# Editing a minibinder against a bacterial ester cyclase

A tryptophan sits in a loop of our target, a predicted ester cyclase from bacteria. It belongs to a site that also offers aromatic rings, exposed prolines and charged side chains. What would you put against such a surface?

The target sequence: MSIGKSPREVVEAFVEAVNAQDWRALETRVASGFVRHAADSGPPVLSDRSELVDFLRQEFRVFPDAVETIEDLLCEGDKVAVRHRFSGTQNGPLGEFPASGKRATADYIAIYRIEGGMIAESWVAWDNLSVLRQLGHG

The starting minibinder, 65 residues long: MRRLRIVEAEVDGEPYWVVVDSEGEVYKVIPKSVSYRKQLEAVEEVAEDEEEYQRLISSFSGSLN

Computed backbone of the complex, before any changes:
Amino acid sequence: MSIGKSPREVVEAFVEAVNAQDWRALETRVASGFVRHAADSGPPVLSDRSELVDFLRQEFRVFPDAVETIEDLLCEGDKVAVRHRFSGTQNGPLGEFPASGKRATADYIAIYRIEGGMIAESWVAWDNLSVLRQLGHG
Amino acid sequence: MRRLRIVEAEVDGEPYWVVVDSEGEVYKVIPKSVSYRKQLEAVEEVAEDEEEYQRLISSFSGSLN
């Protein structure tokens, strides 16, 4: 019997690594061939782990104090479904919208597929409109 | 004088990023189907400096995961 991290523990460690901006720790939880699918906002696909890291680094340039928390977490087989809560202050440009200095909080859903003790794939349902409205841009 | 921005467009069901200036002149058309890395490279080709590049690619913002 393998005594590795459970799917829940893998996702929890991933979230902790993102919040800490600890890219080395992130790379121990995310497969190199990772693929992320996103609905509605941002790039619709991130095609590997290094693209994910590049994308996250850019997100922290816009929201340097960003934190996401796990509000709900459900496991079934090799899938982990999470309701995340994002919170951050816009201290950089967000496209055409100059840094507002305002905070936004948004819940979003992600499903993670775990394979070999690592995140191999994810599906994210996120919509920028709620965040833009809170920042005074929408 | 030429302040670039990125807008979204769809042609025959295929989504694109379009880099335009304030007068609507098109500088680049980037299929969303290419890799994120290629999307970044395409923006870099038209950005005048690092500050403009960083502002433009912030148009790709999404969730924190």

Every structure and binding effect here is computed, so however plausible it seems, it remains an unmeasured prediction. Each trial edits the best binder so far, which we call the baseline, and is compared with it.

## Trial 1: F to L at position 60

Binder F60, in the second helix, rests against target P43. Is leucine harmful or helpful here? Very harmful, by prediction, so the baseline stays.

Leucine only grazes target G42 and P43, and the binder's tail loses hydrogen bonds to target N128 and E59 and a contact with Y108. The ring probably helps position the tail that follows it.

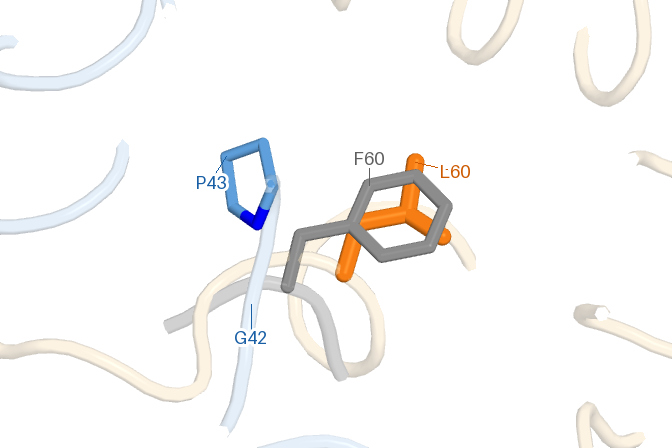
F to L at position 60 beside target G42 and P43, with the old side chain gray, the new one orange and target residues blue. Only one of the repeated predictions is pictured each time, with dashes for its possible hydrogen bonds; the discussion ignores those that don't recur across predictions.

## Trial 2: S to F at position 35, I to V at position 57

Binder S35, in a loop, brushes target S47 and E51, while I57, in the second helix, leans on target Q58. Would these edits be worth keeping? No, predicted binding declines sharply.

The variant cannot be placed reliably on the target, so no contacts tell us whether added bulk or the shortened side chain is responsible.

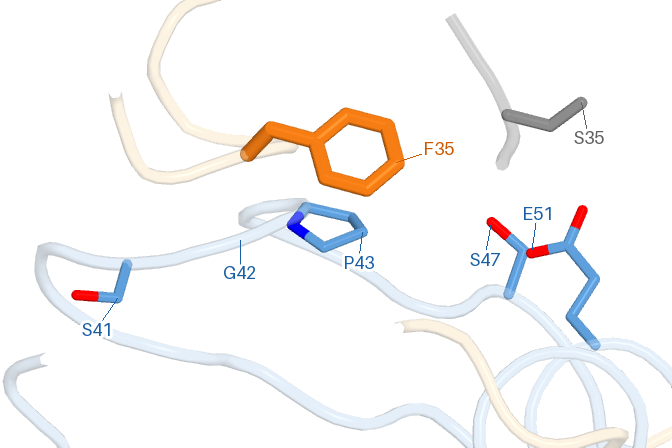
S to F at position 35, overlaid on the baseline pose near target P43, S47 and E51.

## Trial 3: L to F at position 4, F to D at position 60

Binder loop residue L4 hardly reaches target E96, and F60 lies against target P43. How would you characterise this pair? Strongly unfavourable: modelled binding suffers, and both are dropped.

Again no dependable pose emerges. Swapping a ring for a charge beside proline plausibly costs nonpolar contact, though neither edit is tested alone.

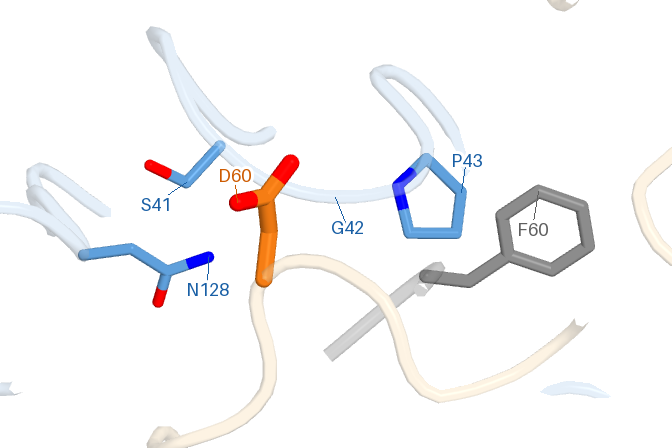
F to D at position 60, overlaid on the baseline pose near target G42, P43 and N128.

## Trial 4: N to A at position 65

The binder's last residue, N65, touches target F14 and Y108 and hydrogen bonds to Y112 and, through its backbone, R36. Does alanine harm or help? It helps, in the prediction, and joins the baseline.

A65 keeps touching target Y108 and forms a backbone hydrogen bond to it, while binder L64 leaves target A66. A smaller residue may let the chain end settle more comfortably, even at the price of other hydrogen bonds.

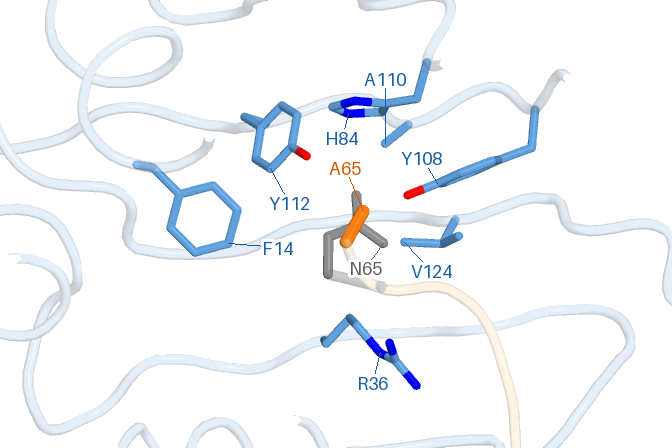
N to A at position 65 among target F14, R36, Y108 and Y112.

## Trial 5: Y to R at position 36, A to S at position 65

Binder Y36, in the first helix, spans target P43, L46, E51, D54 and F55, and A65 meets target Y108. If we adopted these edits, should we keep them? No, binding is expected to fall steeply.

The binder's placement becomes uncertain. Arginine may be a poor substitute for a ring on this partly nonpolar patch, but serine could share the blame.

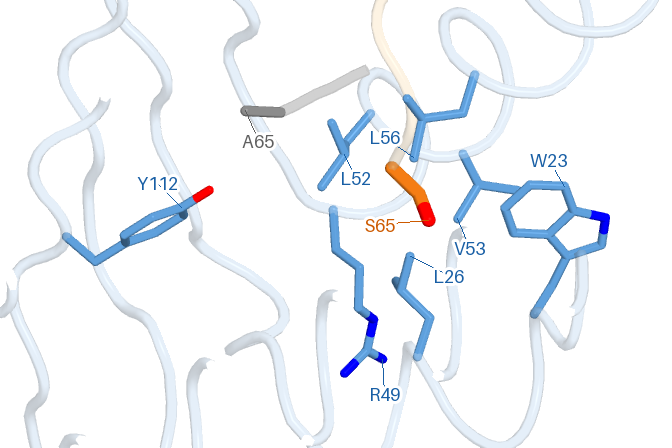
A to S at position 65, overlaid on the baseline pose, with target W23, L52, L56 and Y112.

## Trial 6: L to A at position 64

In the binder's tail, L64 lies among target L56, E59, F60, E68 and F86. What is the effect of trimming it? Unfavourable: predicted binding suffers, and the baseline stands.

A64 instead meets target Y108 and W126, with a backbone hydrogen bond to R36. Binder S63 loses those same rings, and A65 its bond to target Y108. The tail seems to rearrange without replacing leucine's nonpolar contacts.

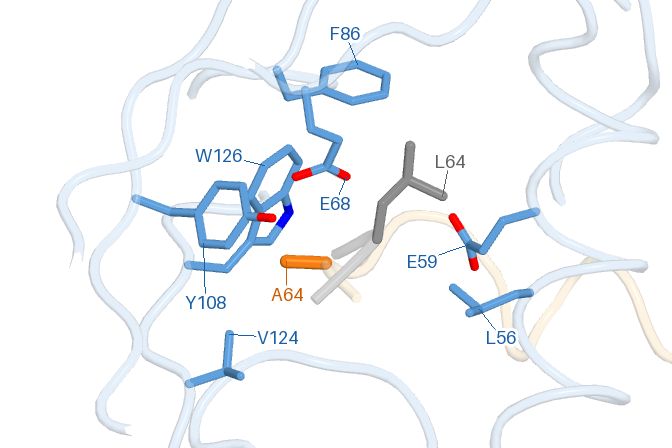
L to A at position 64 with target L56, F86, Y108 and W126.

## Trial 7: S to P at position 63

Binder S63, also in the tail, contacts target Y108 and W126. Is proline harmful or helpful? Neither, apparently: computed binding is about the same, so serine stays.

Proline keeps both rings and adds target V124 and R36, including a backbone hydrogen bond to the arginine. The contacts do not explain why this brings no clear gain.

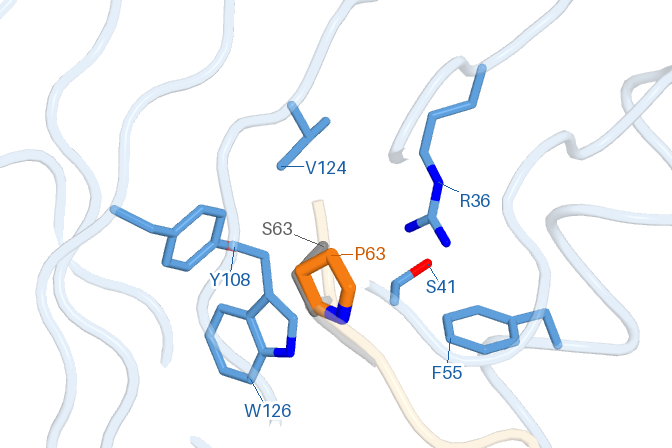
S to P at position 63 near target R36, Y108, V124 and W126.

## Trial 8: S to N at position 58, G to K at position 62

Binder S58, in the second helix, hydrogen bonds to the target backbone at P93 and G95 and touches L94. The backbone of binder G62 bonds to target E59. Is this pair worth adopting? No, predicted binding drops heavily.

No convincing bound arrangement appears. Both edits enlarge small residues, so crowding is possible, and the tail may need glycine's flexibility.

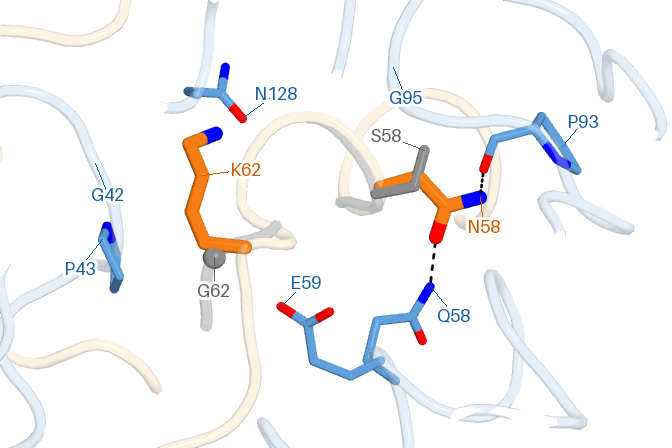
S to N at position 58 and G to K at position 62, with target E59, P93 and G95.

## Trial 9: Q to R at position 39, F to M at position 60

Binder Q39, in the first helix, skims target P43, the proline under binder F60. How would you describe the effect? Very unfavourable for modelled binding, and the baseline holds.

The pose shifts: R39 just reaches target V45, M60 finds no stable partner, and binder contacts with target G42, P44 and E96 are lost. Losing the ring is a likely contributor, given the first trial.

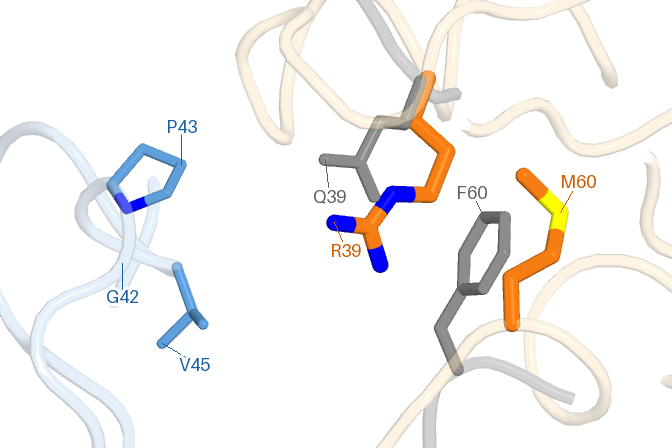
Q to R at position 39 and F to M at position 60 near target G42, P43 and V45.

## Trial 10: Q to M at position 39, S to P at position 63

Binder Q39 scarcely meets target P43, and S63 lies against target Y108 and W126. Harmful or helpful together? Helpful, the prediction says, and both enter the baseline.

M39 settles onto target P43, while P63 adds target V124 and a backbone bond to R36. Since proline alone changes little, methionine probably makes the difference, perhaps with proline's help. Its flexible, nonpolar chain suits the face of target P43.

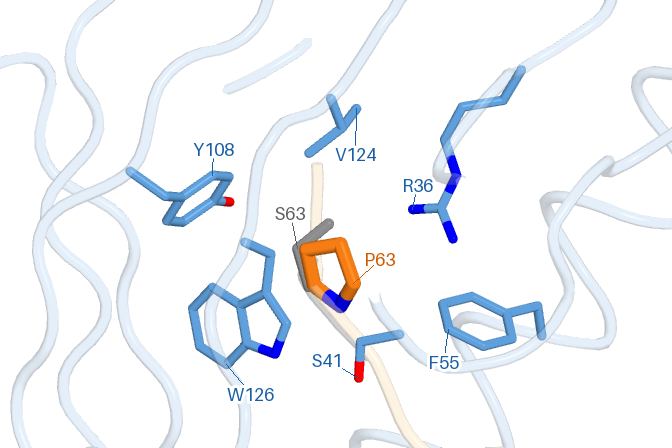
S to P at position 63 with target R36, Y108, V124 and W126.

## Trial 11: M to F at position 39

Binder M39 now covers target P43. Would phenylalanine be worth keeping instead? No, computed binding declines greatly.

The ring lands on target P44. Binder W17 moves from target G42 to P43 and P44, and binder K32 loses P44. A rigid, bulky group apparently disturbs its neighbours, so nonpolar character alone seems insufficient.

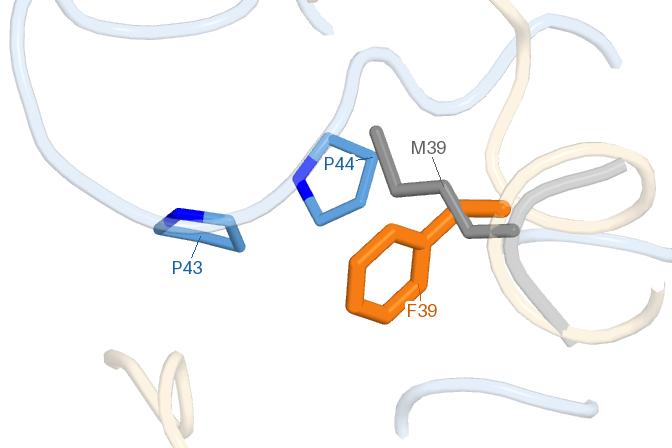
M to F at position 39 beside target P43 and P44.

## Trial 12: R to E at position 5, P to D at position 63

Binder R5, in the first strand, touches target E96, and P63 meets target R36, Y108, V124 and W126. What effect do two acids have? A strongly unfavourable one on predicted binding, so neither is kept.

E5 still touches target E96, but binder R55 loses its salt bridge there. D63 forms a salt bridge with target R36, yet sits close to target E59 and gives up Y108 and V124. Repulsion and lost packing may outweigh the new attraction.

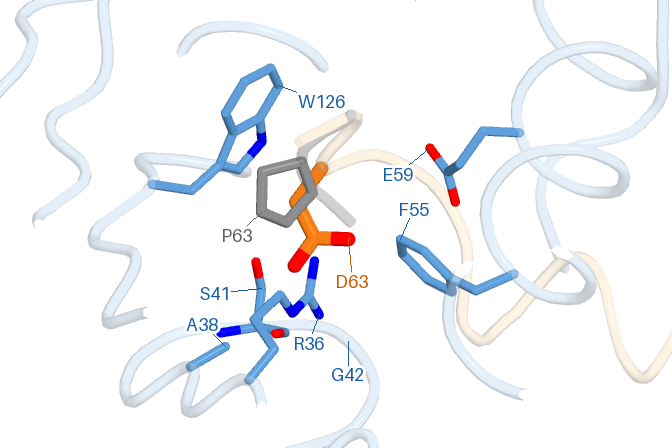
P to D at position 63 near target R36, E59 and W126.

## Trial 13: Q to E at position 54, S to Y at position 61

Binder Q54, in the second helix, leans on target R61, and tail residue S61 hydrogen bonds to target E59. Do these edits hurt or help? Neither, to judge by the model, and the baseline is unchanged.

E54 makes a salt bridge with target R61. Y61 reaches target L94, N128 and L132, with backbone bonds to G42 and N128. The lost bond to target E59 might offset these gains, but the contacts leave the tie unexplained.

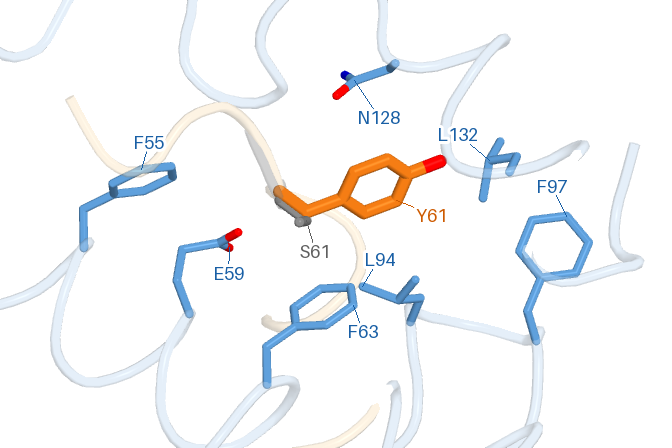
S to Y at position 61 with target E59, L94, N128 and L132.

## Trial 14: K to I at position 32, S to E at position 59

Binder loop residue K32 rests on target P44, and S59, in the second helix, lightly brushes target G95. Would you keep this pair? You should not, as predicted binding falls a long way.

I32 retains target P44. The new glutamate touches target G95 and bonds to the backbone of E96, but approaches that residue's negative charge. Binder W17 and M39 also lose target G42 and P43. Either disturbance could contribute.

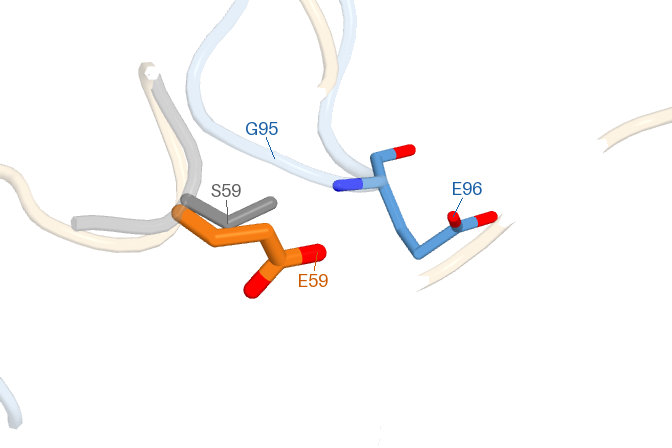
S to E at position 59 beside target G95 and E96.

## Trial 15: P to V at position 63, L to A at position 64

Binder P63 meets target R36, Y108, V124 and W126, while L64 lies among target L56, E59, F60, E68 and F86. How would you characterise changing both? Favourable: modelled binding improves, and this becomes the baseline.

V63 nestles among target F63, F86, W126 and V131, and A64 takes over proline's former contacts. Recall that the same alanine fares worse beside serine. Valine plausibly supplies the nonpolar contact around target F86 that is missing there, although the two baselines also differ at position 39.

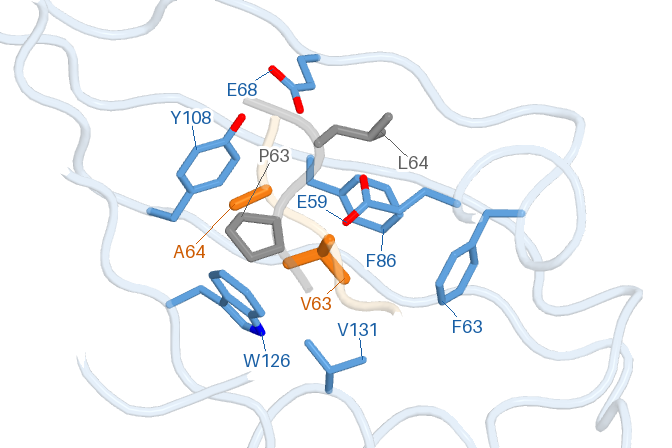
P to V at position 63 and L to A at position 64 among target F63, F86, Y108, W126 and V131.

## Trial 16: R to Y at position 37, V to A at position 63

Binder R37, in the first helix, forms salt bridges with target D48 and E51 and a hydrogen bond with S50. Binder V63 occupies its nonpolar cluster around target F86. Is the pair harmful or helpful? Very harmful, by prediction, and it is set aside.

Y37 hydrogen bonds to target S50 and D54 but cannot form salt bridges. Of the cluster, A63 keeps only target W126. Lost charge pairing and lost packing may both matter.

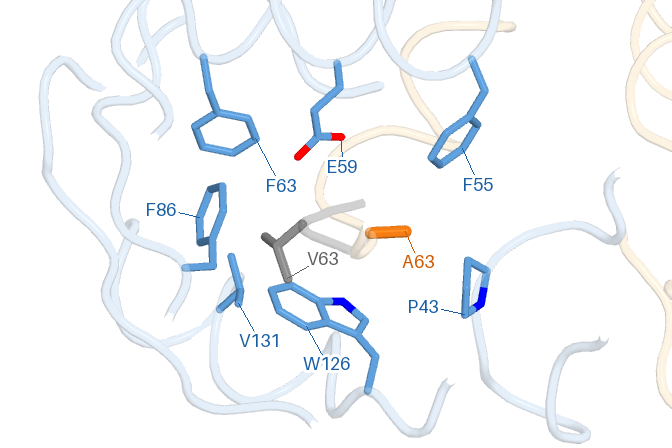
V to A at position 63 with target F63, F86, W126 and V131.

## Trial 17: R to N at position 5

In this baseline, binder R5 only grazes target E96. Would asparagine be worth adopting? Not especially; expected binding barely changes, so arginine stays.

N5 lies against target E96, and binder A65 gains target V18. The arginine's charge seems to contribute little here.

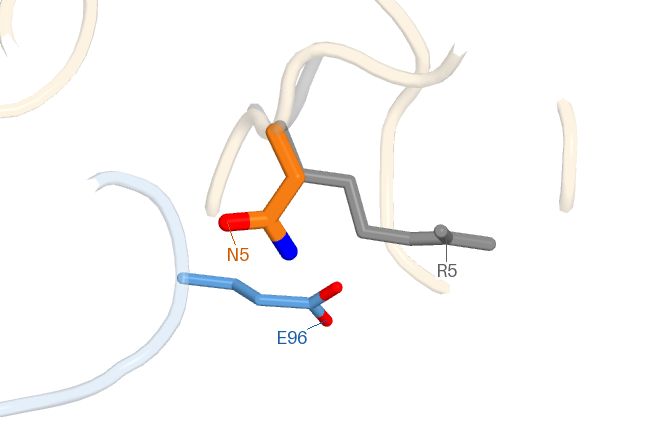
R to N at position 5 beside target E96.

## Trial 18: A to M at position 64

Binder A64 touches target Y108, V124 and W126, and its backbone hydrogen bonds to target R36. What is the effect of a longer side chain? Unfavourable: computed binding suffers, and alanine remains.

Methionine touches the same nonpolar partners but loses the hydrogen bond. With V63 alongside, extra bulk probably pushes the backbone out of position.

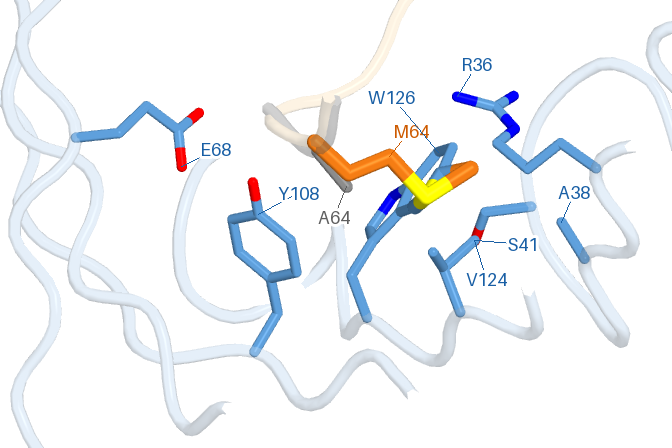
A to M at position 64 near target R36, Y108, V124 and W126.

## Trial 19: R to E at position 55, S to N at position 58

In the binder's second helix, R55 rests on target P93, and S58 hydrogen bonds to the target backbone at P93 and G95. Harmful or helpful? Severely harmful, as modelled, so the baseline stays.

E55 has no lasting target contact. N58 still bonds to target P93 and G95 and adds Q58 and V62, so contacts alone hardly explain so large a loss. An acid near the target loop carrying E96 may be unwelcome, but the edits are not separated.

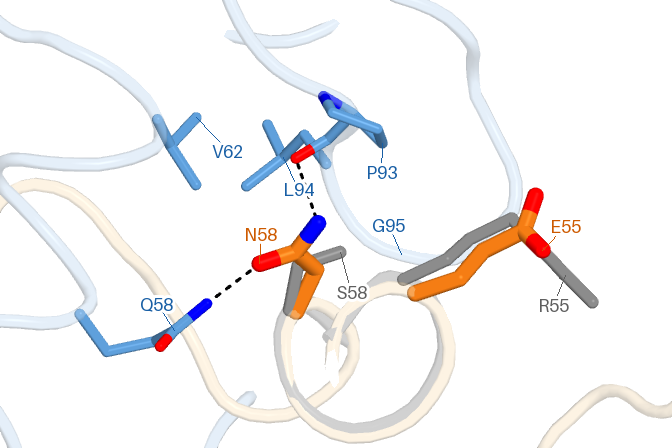
R to E at position 55 and S to N at position 58 with target Q58, V62, P93 and G95.

## What does this target want from a binder?

The best design comes from trial 15 and is predicted to bind far better than the start. It carries Q to M at position 39, S to V at position 63, L to A at position 64 and N to A at position 65.

Its sequence: MRRLRIVEAEVDGEPYWVVVDSEGEVYKVIPKSVSYRKMLEAVEEVAEDEEEYQRLISSFSGVAA

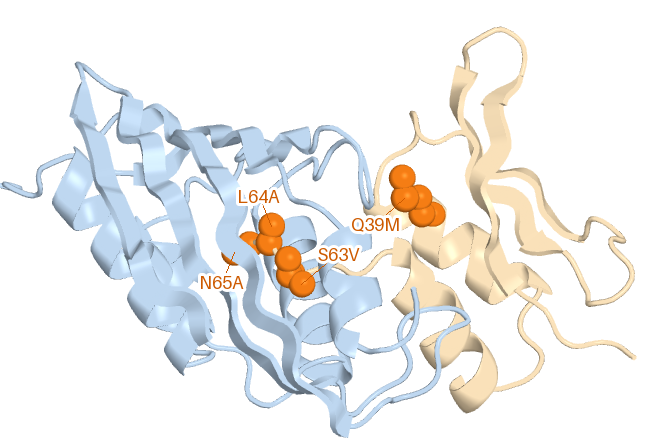
The whole final complex, with the target pale blue, the binder pale orange and side chains that differ from the start as orange spheres.

The predictions favour a compact, nonpolar tail whose residues are chosen together. Binder V63 fits against target F63, F86, W126 and V131. Beside it, A64 meets target Y108, V124 and W126 while its backbone bonds to R36, and A65 touches target F14 with backbone bonds to E68 and Y108.

Around target P43, they favour flexible methionine at binder position 39 and phenylalanine at 60. They also support keeping binder Y36 on the patch around target F55, R37 against target D48 and E51, R55 and S58 along the target's P93 loop, and glycine at 62, although that evidence comes only from paired edits.

What do the predictions warn against? Avoid removing the ring at binder position 60, putting phenylalanine at 39, or enlarging 64 once valine precedes it. More tentatively, avoid acids near target E59 and E96, and do not assume that added contacts mean better predicted binding.